Single-residue edits to a minibinder against the DivIB POTRA domain

The target is the POTRA domain of cell division protein DivIB from Clostridium botulinum.

Target sequence: FNIESIEIKGNVNIPKEVIKDSSTIKTGNNIFYTNKKDAIENISLNPYIEEVKITKKLPNKLQIYVKER

Starting binder sequence: SSLEELMREMDRLLDLMGEQVARVLGEERPRREAERLKRVFRRLAEKEPEDAERYVRFLAAMLSALRSMRSSRAVRRLWDAFVKLLFQGEQ

Backbone model:
Amino acid sequence: FNIESIEIKGNVNIPKEVIKDSSTIKTGNNIFYTNKKDAIENISLNPYIEEVKITKKLPNKLQIYVKER
Amino acid sequence: SSLEELMREMDRLLDLMGEQVARVLGEERPRREAERLKRVFRRLAEKEPEDAERYVRFLAAMLSALRSMRSSRAVRRLWDAFVKLLFQGEQ
Repeated sequence: FNIESIEIKGNVNIPKEVIKDSSTIKTGNNIFYTNKKDAIENISLNPYIEEVKITKKLPNKLQIYVKER
Repeated sequence: SSLEELMREMDRLLDLMGEQVARVLGEERPRREAERLKRVFRRLAEKEPEDAERYVRFLAAMLSALRSMRSSRAVRRLWDAFVKLLFQGEQ
């Protein structure tokens, strides 16, 4: 039931690992108690990111979508 | 559906799950755990309302899985893993 995969979508110039690291979300975390608001705020600190959306694909996948500027 | 409708559906699904598990195992504990899970899922849905439909679909899938199992041992394992995960972050 823990997060098994974190999928990054929408990035073109920004490396996936930069977005993933900014989120502070890790595989093995409890997906039900993952704070999407905090993660969106952390990713949004990047000035080259226009929009962030996080979807919990229960029970074990997290999708992070970004729109670059 | 309104958030209240989705939360009522989660309550209904958790009741059915608790009854199914309690019946299969011959124990009352799953009914009490289901009551506690209602409070957990209501808090989750209130905090992130955009996820409420996903919670409903997940609970429906869990109920279907529990009903399809042929072994009380398998039912106990699935239910206990589920309860443990959801109770870990409860405040």

All structures and binding outcomes described here are computational predictions, and none has been measured experimentally.

Round 1 applies E90Q to the starting design, which is the initial reference, meaning the best design so far. Binder E90 lies in a loop near the C-terminus and only grazes target Y33. Predicted affinity is essentially unchanged, and the edit is not kept. Q90 makes the same marginal contact, suggesting that the charge here matters little.

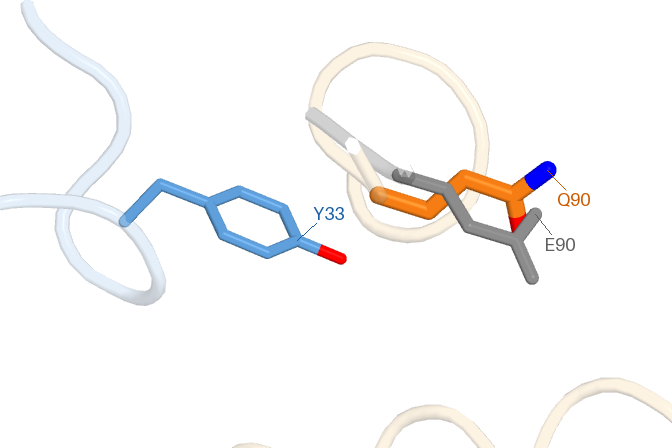
E90Q beside target Y33, with the old side chain in gray, the new one in orange and the target in blue, as in all close-ups. In every panel, a dashed line is a polar contact in that particular model; the description keeps to bonds found in a majority of the models.

Round 2 makes F58V in helix 3, where the binder's phenylalanine lies against target F1, F32, L58 and P59. The variant underperforms the reference in silico by a wide margin. It has no reliable placement on the target, probably because valine is too short to span the hydrophobic patch that the ring covers.

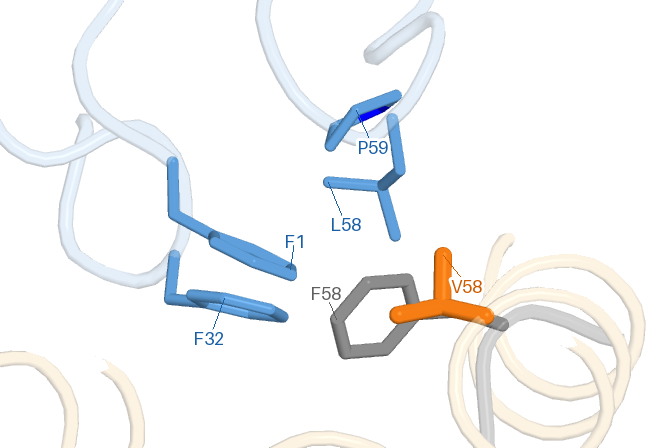
F58V with target F1, F32, L58 and P59.

In round 3, E50L replaces a helix 3 glutamate that forms a salt bridge with target K36. Predicted affinity decreases sharply. The binding arrangement becomes uncertain, so no new contacts can be assigned. Leucine cannot pair with the lysine's positive charge, which is a plausible cause.

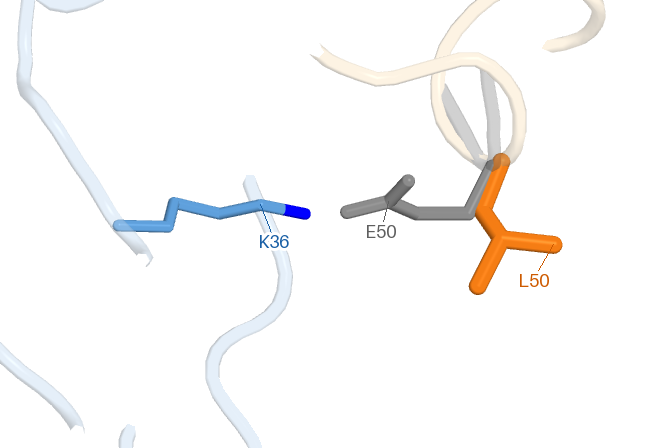
E50L near target K36, with the variant overlaid on the reference pose.

Round 4 tests L86W in helix 4. The binder's leucine rests on target F32, and its backbone hydrogen-bonds to target Y33. The edit is computed to be strongly unfavorable, and no well-defined complex emerges. The bulky indole may not fit beside F32 while the backbone stays within reach of Y33.

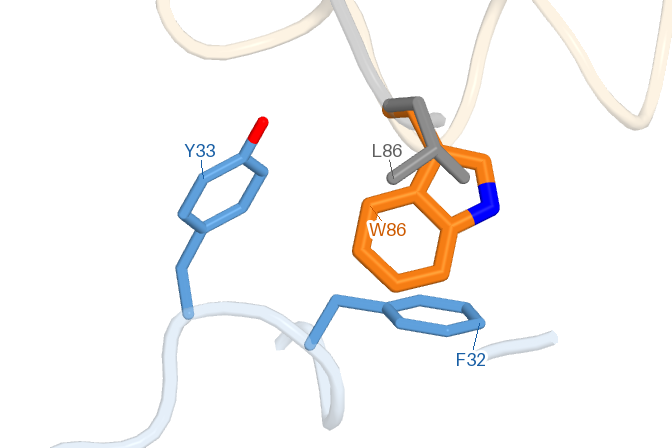
L86W superimposed on the reference pose, with target F32 and Y33.

Round 5 introduces G89L at the end of helix 4, where the binder's glycine lightly brushes target Y33. This is predicted to destabilize the complex severely. The variant cannot be positioned with confidence, and the faint original contact does not explain so large an effect.

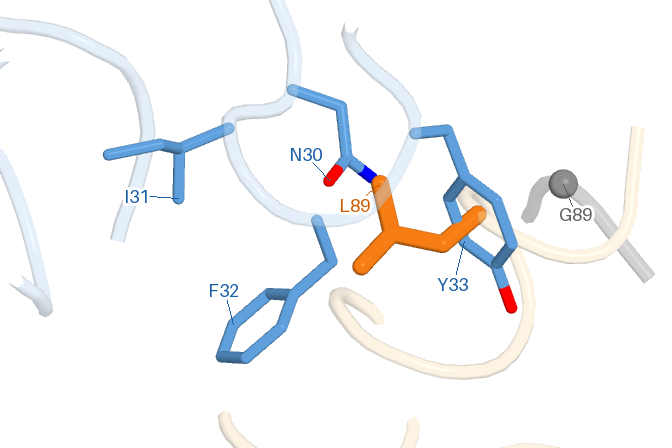
G89L placed on the reference pose, with target N30, I31, F32 and Y33.

Round 6 puts an aromatic ring at the same position next to target Y33, with G89F. Predicted affinity again decreases steeply, leaving no dependable pose. Although phenylalanine can in principle stack with tyrosine, a hydrophobic group appears poorly suited to this helix end.

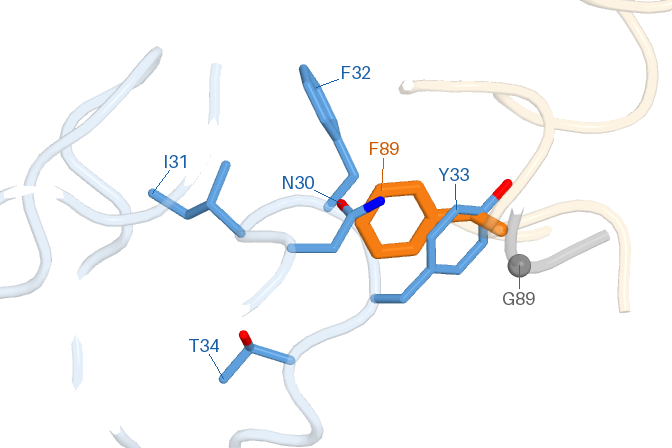
G89F overlaid on the reference pose, with target N30, I31, F32, Y33 and T34.

In round 7, G89V swaps that glycine near target Y33 for a compact, branched residue. It too underperforms heavily in silico, and its binding mode is unresolved. Hydrophobic residues of different sizes fare alike, so their nonpolar character or backbone preferences may matter more than their bulk.

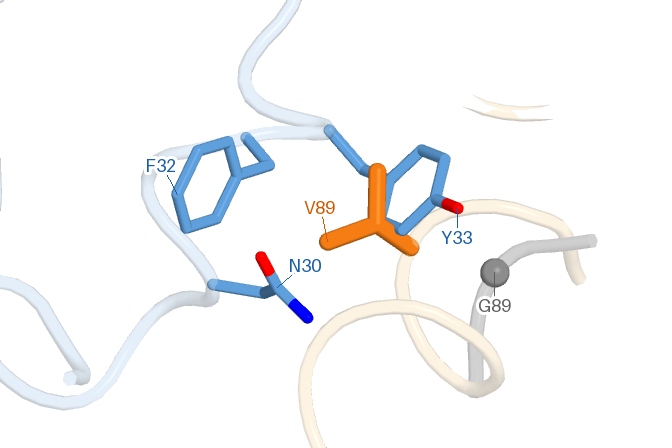
G89V on the reference pose, with target N30, F32 and Y33.

Round 8 makes E48Y in the loop between helices 2 and 3. Binder E48 lies against target K36, hydrogen-bonds to its backbone and forms a salt bridge with target K56. The change is computed to be highly unfavorable. No trustworthy placement results, and a large neutral ring is probably a poor substitute for a carboxylate between these lysines.

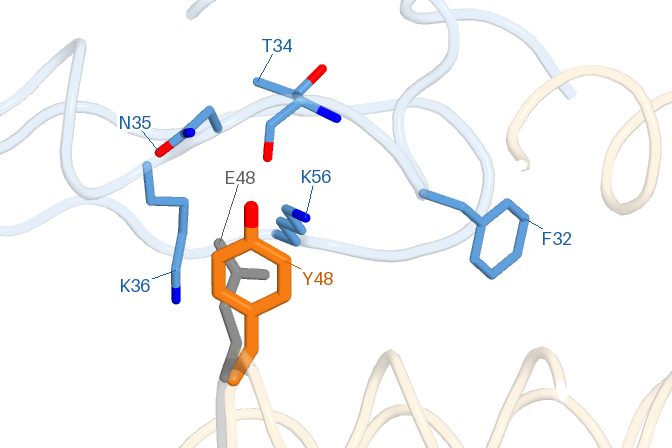
E48Y superimposed on the reference pose, with target F32, T34, N35, K36 and K56.

Round 9 tries E48N, exchanging the same partner of target K36 and K56 for a small amide. A large decrease in predicted affinity follows, again without a settled pose. Asparagine can hydrogen-bond but, like tyrosine, is uncharged, which points to the negative charge as the relevant property.

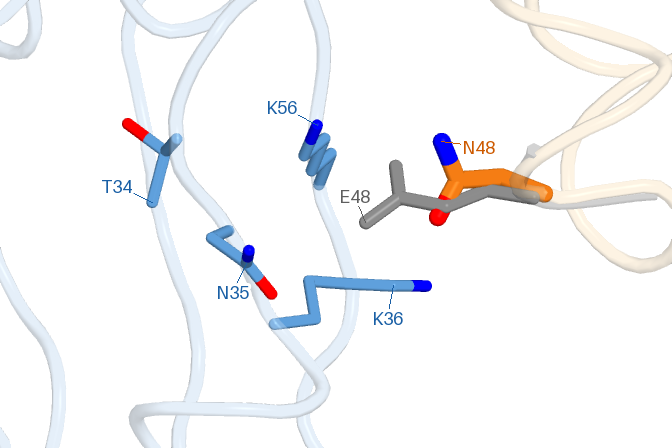
E48N placed on the reference pose, with target T34, N35, K36 and K56.

Round 10 examines L85V in helix 4. Binder L85 contacts target F1, N30 and F32, and its backbone hydrogen-bonds to N30. The edit is predicted to destabilize the complex greatly, and the resulting interface is too uncertain to describe. Valine branches close to the backbone, which may strain the helix or crowd its approach to the target.

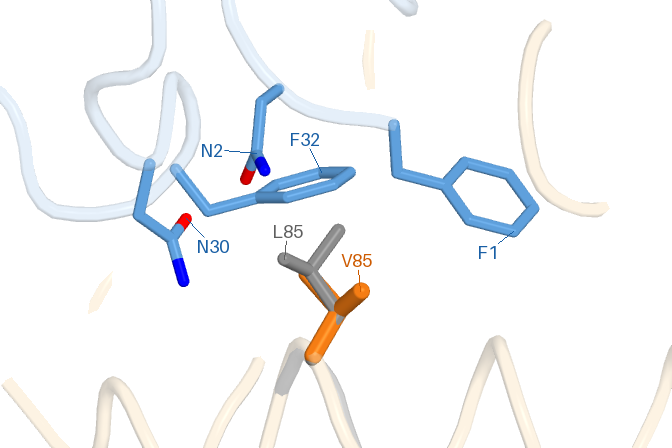
L85V overlaid on the reference pose, with target F1, N2, N30 and F32.

In round 11, L86Y revisits the binder leucine that sits against target F32 and bonds through its backbone to target Y33. The variant substantially underperforms in silico and lacks a convincing pose. Together with L86W, this suggests that the site accommodates an aliphatic side chain better than a large aromatic one.

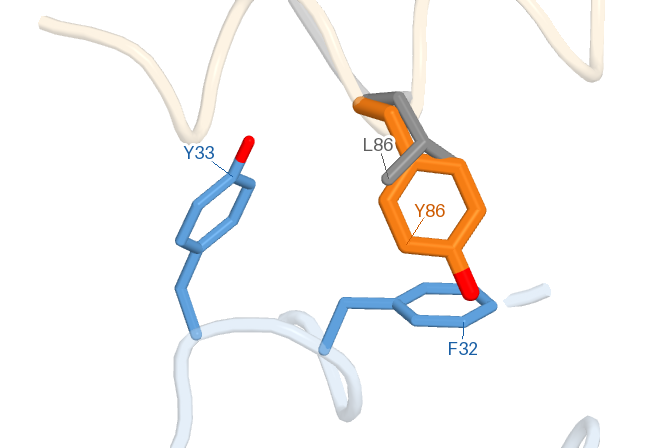
L86Y on the reference pose, with target F32 and Y33.

Round 12 applies E50Y to the helix 3 glutamate paired with target K36. Predicted affinity decreases, though less drastically than with E50L, and the starting design remains the reference. The tyrosine's contacts cannot be established. Both replacements remove the acid facing K36, the likely common cause.

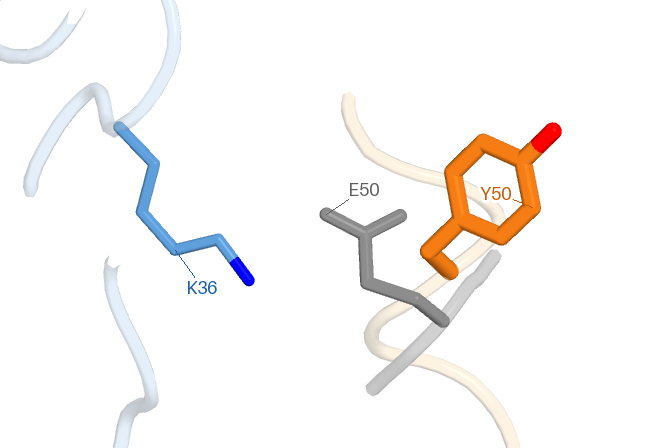
E50Y with target K36.

Round 13 reverses a charge in helix 3 with R54E. The binder's arginine makes only glancing contact with target T55, K56 and L58. The variant outperforms the reference in silico and takes its place. E54 lies against target L58 and hydrogen-bonds to its backbone. Nearby, binder D51 gains packing and a salt bridge with target K56, and binder Y55 gains a hydrogen bond to that lysine. Replacing a positive charge with a negative one probably lets the helix settle against this basic strand.

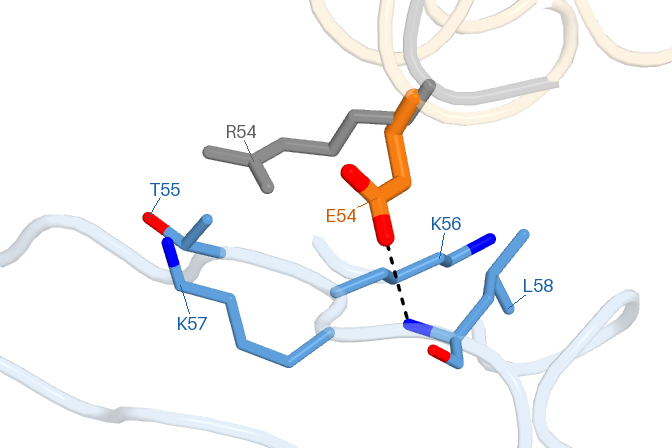
R54E with target T55, K56, K57 and L58.

Round 14 adds D51Y to the R54E reference, in which this helix 3 aspartate forms salt bridges with target K36 and K56 and rests against the latter. The edit is computed to be very unfavorable. Y51 contacts target K36, T55 and K56 and hydrogen-bonds to the backbone of target I54, but the aspartate's salt bridges are gone. Binder E48 also loses its hold on K36, and binder Y55 its hydrogen bond to K56. The added packing apparently cannot compensate for the disrupted polar network.

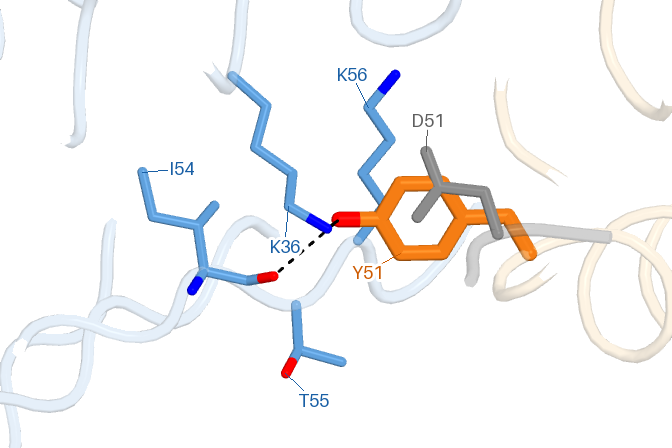
D51Y with target K36, I54, T55 and K56.

In round 15, E48D shortens the binder loop residue that engages target K36 and K56. Predicted affinity stays about level, and the reference retains E48. D48 only skims K36 and makes no salt bridge, so direct contacts do not explain the tolerance. The contrast with E48N suggests that negative charge near the lysines may suffice, although that edit was tested without R54E.

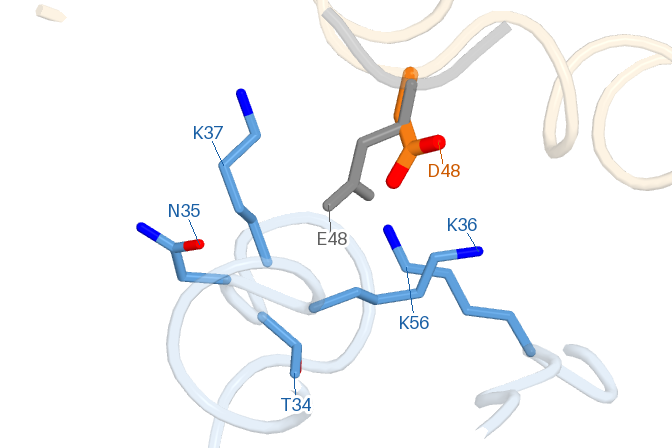
E48D with target T34, N35, K36, K37 and K56.

Round 16 makes L85S at the helix 4 leucine that touches target F1, N30 and F32. This is predicted to stabilize the complex, and R54E/L85S becomes the reference. S85 still contacts F1 and F32 and keeps its backbone bond to N30, while adding hydrogen bonds to N30 and to the backbone of F1. Binder L78 loses contact with target F1. The small hydroxyl side chain seems to outweigh that loss by satisfying polar groups that leucine and valine cannot.

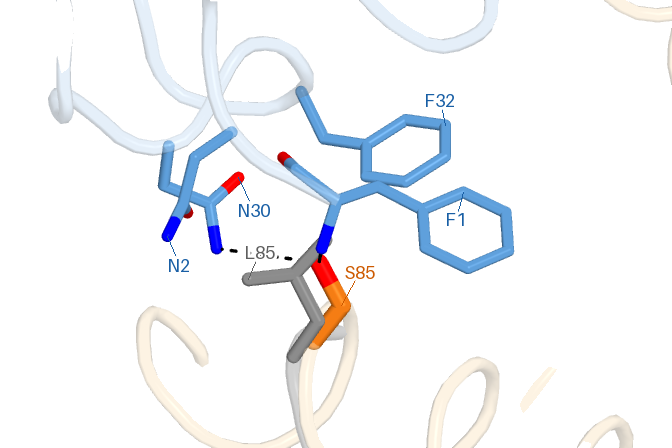
L85S with target F1, N2, N30 and F32.

Round 17 tests R57V in helix 3, where the binder's arginine hydrogen-bonds to the backbone of target L58. The variant underperforms in silico and is set aside. V57 has no persistent contact with the target, presumably because it lacks both arginine's reach and its hydrogen-bond donors.

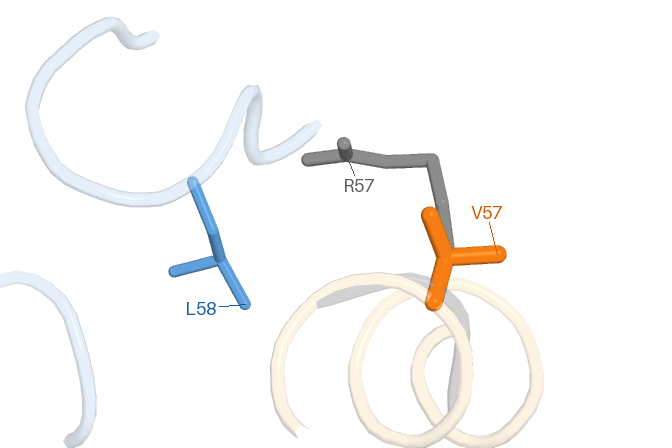
R57V with target L58.

Round 18 introduces G89E at the helix 4 glycine bordering target Y33. The edit is computed to be roughly neutral and is not carried forward. E89 settles against Y33 without evident benefit. Glycine is therefore not essential in this reference, though the contrast with the hydrophobic replacements could reflect either glutamate's polarity or the presence of R54E/L85S.

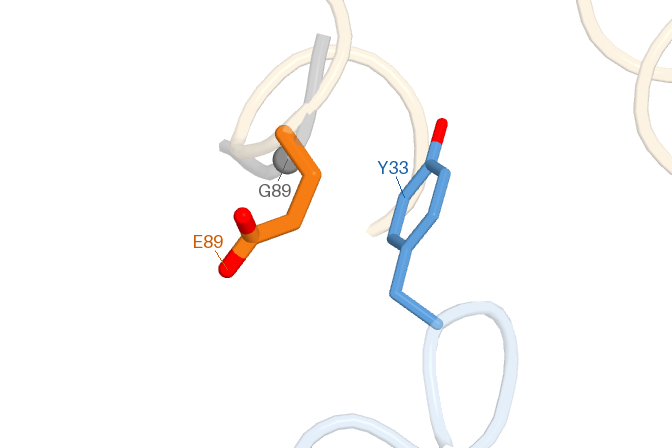
G89E with target Y33.

The best design overall is R54E/L85S, which far outperforms the starting design in silico and has a confidently predicted interface.

Final binder sequence: SSLEELMREMDRLLDLMGEQVARVLGEERPRREAERLKRVFRRLAEKEPEDAEEYVRFLAAMLSALRSMRSSRAVRRLWDAFVKSLFQGEQ

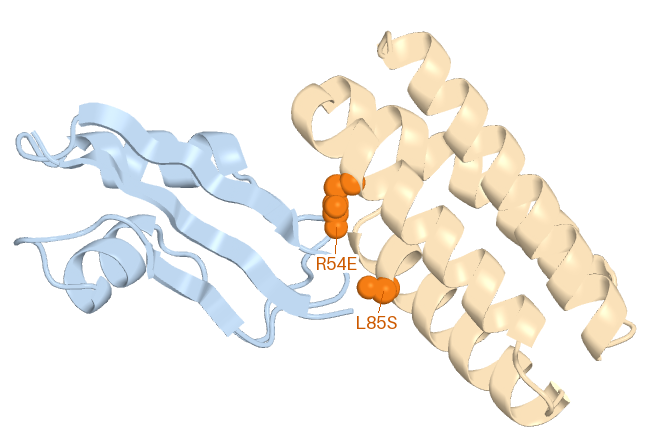
The final complex, with the target in pale blue, the binder in pale orange and the side chains changed by R54E/L85S as orange spheres.

The predictions favor a binder that covers the hydrophobic surface formed by target F1, F32, Y33, L58 and P59. Binder F58 supplies a central aromatic ring, supported by F41, L44, M62 and F82, and leucine suits position 86. At position 85, serine is preferred, with hydrogen bonds to target N30 and the backbone of target F1. Opposite target K36 and K56, acidic residues are favored at binder positions 48, 50 and 51, alongside the hydrogen bond from binder Y55. A glutamate at 54 and an arginine at 57 engage the backbone of target L58.

The predictions argue against removing those acids or placing arginine at binder position 54. They also disfavor valine at 57, 58 or 85, large aromatic residues at 86 and hydrophobic residues at 89.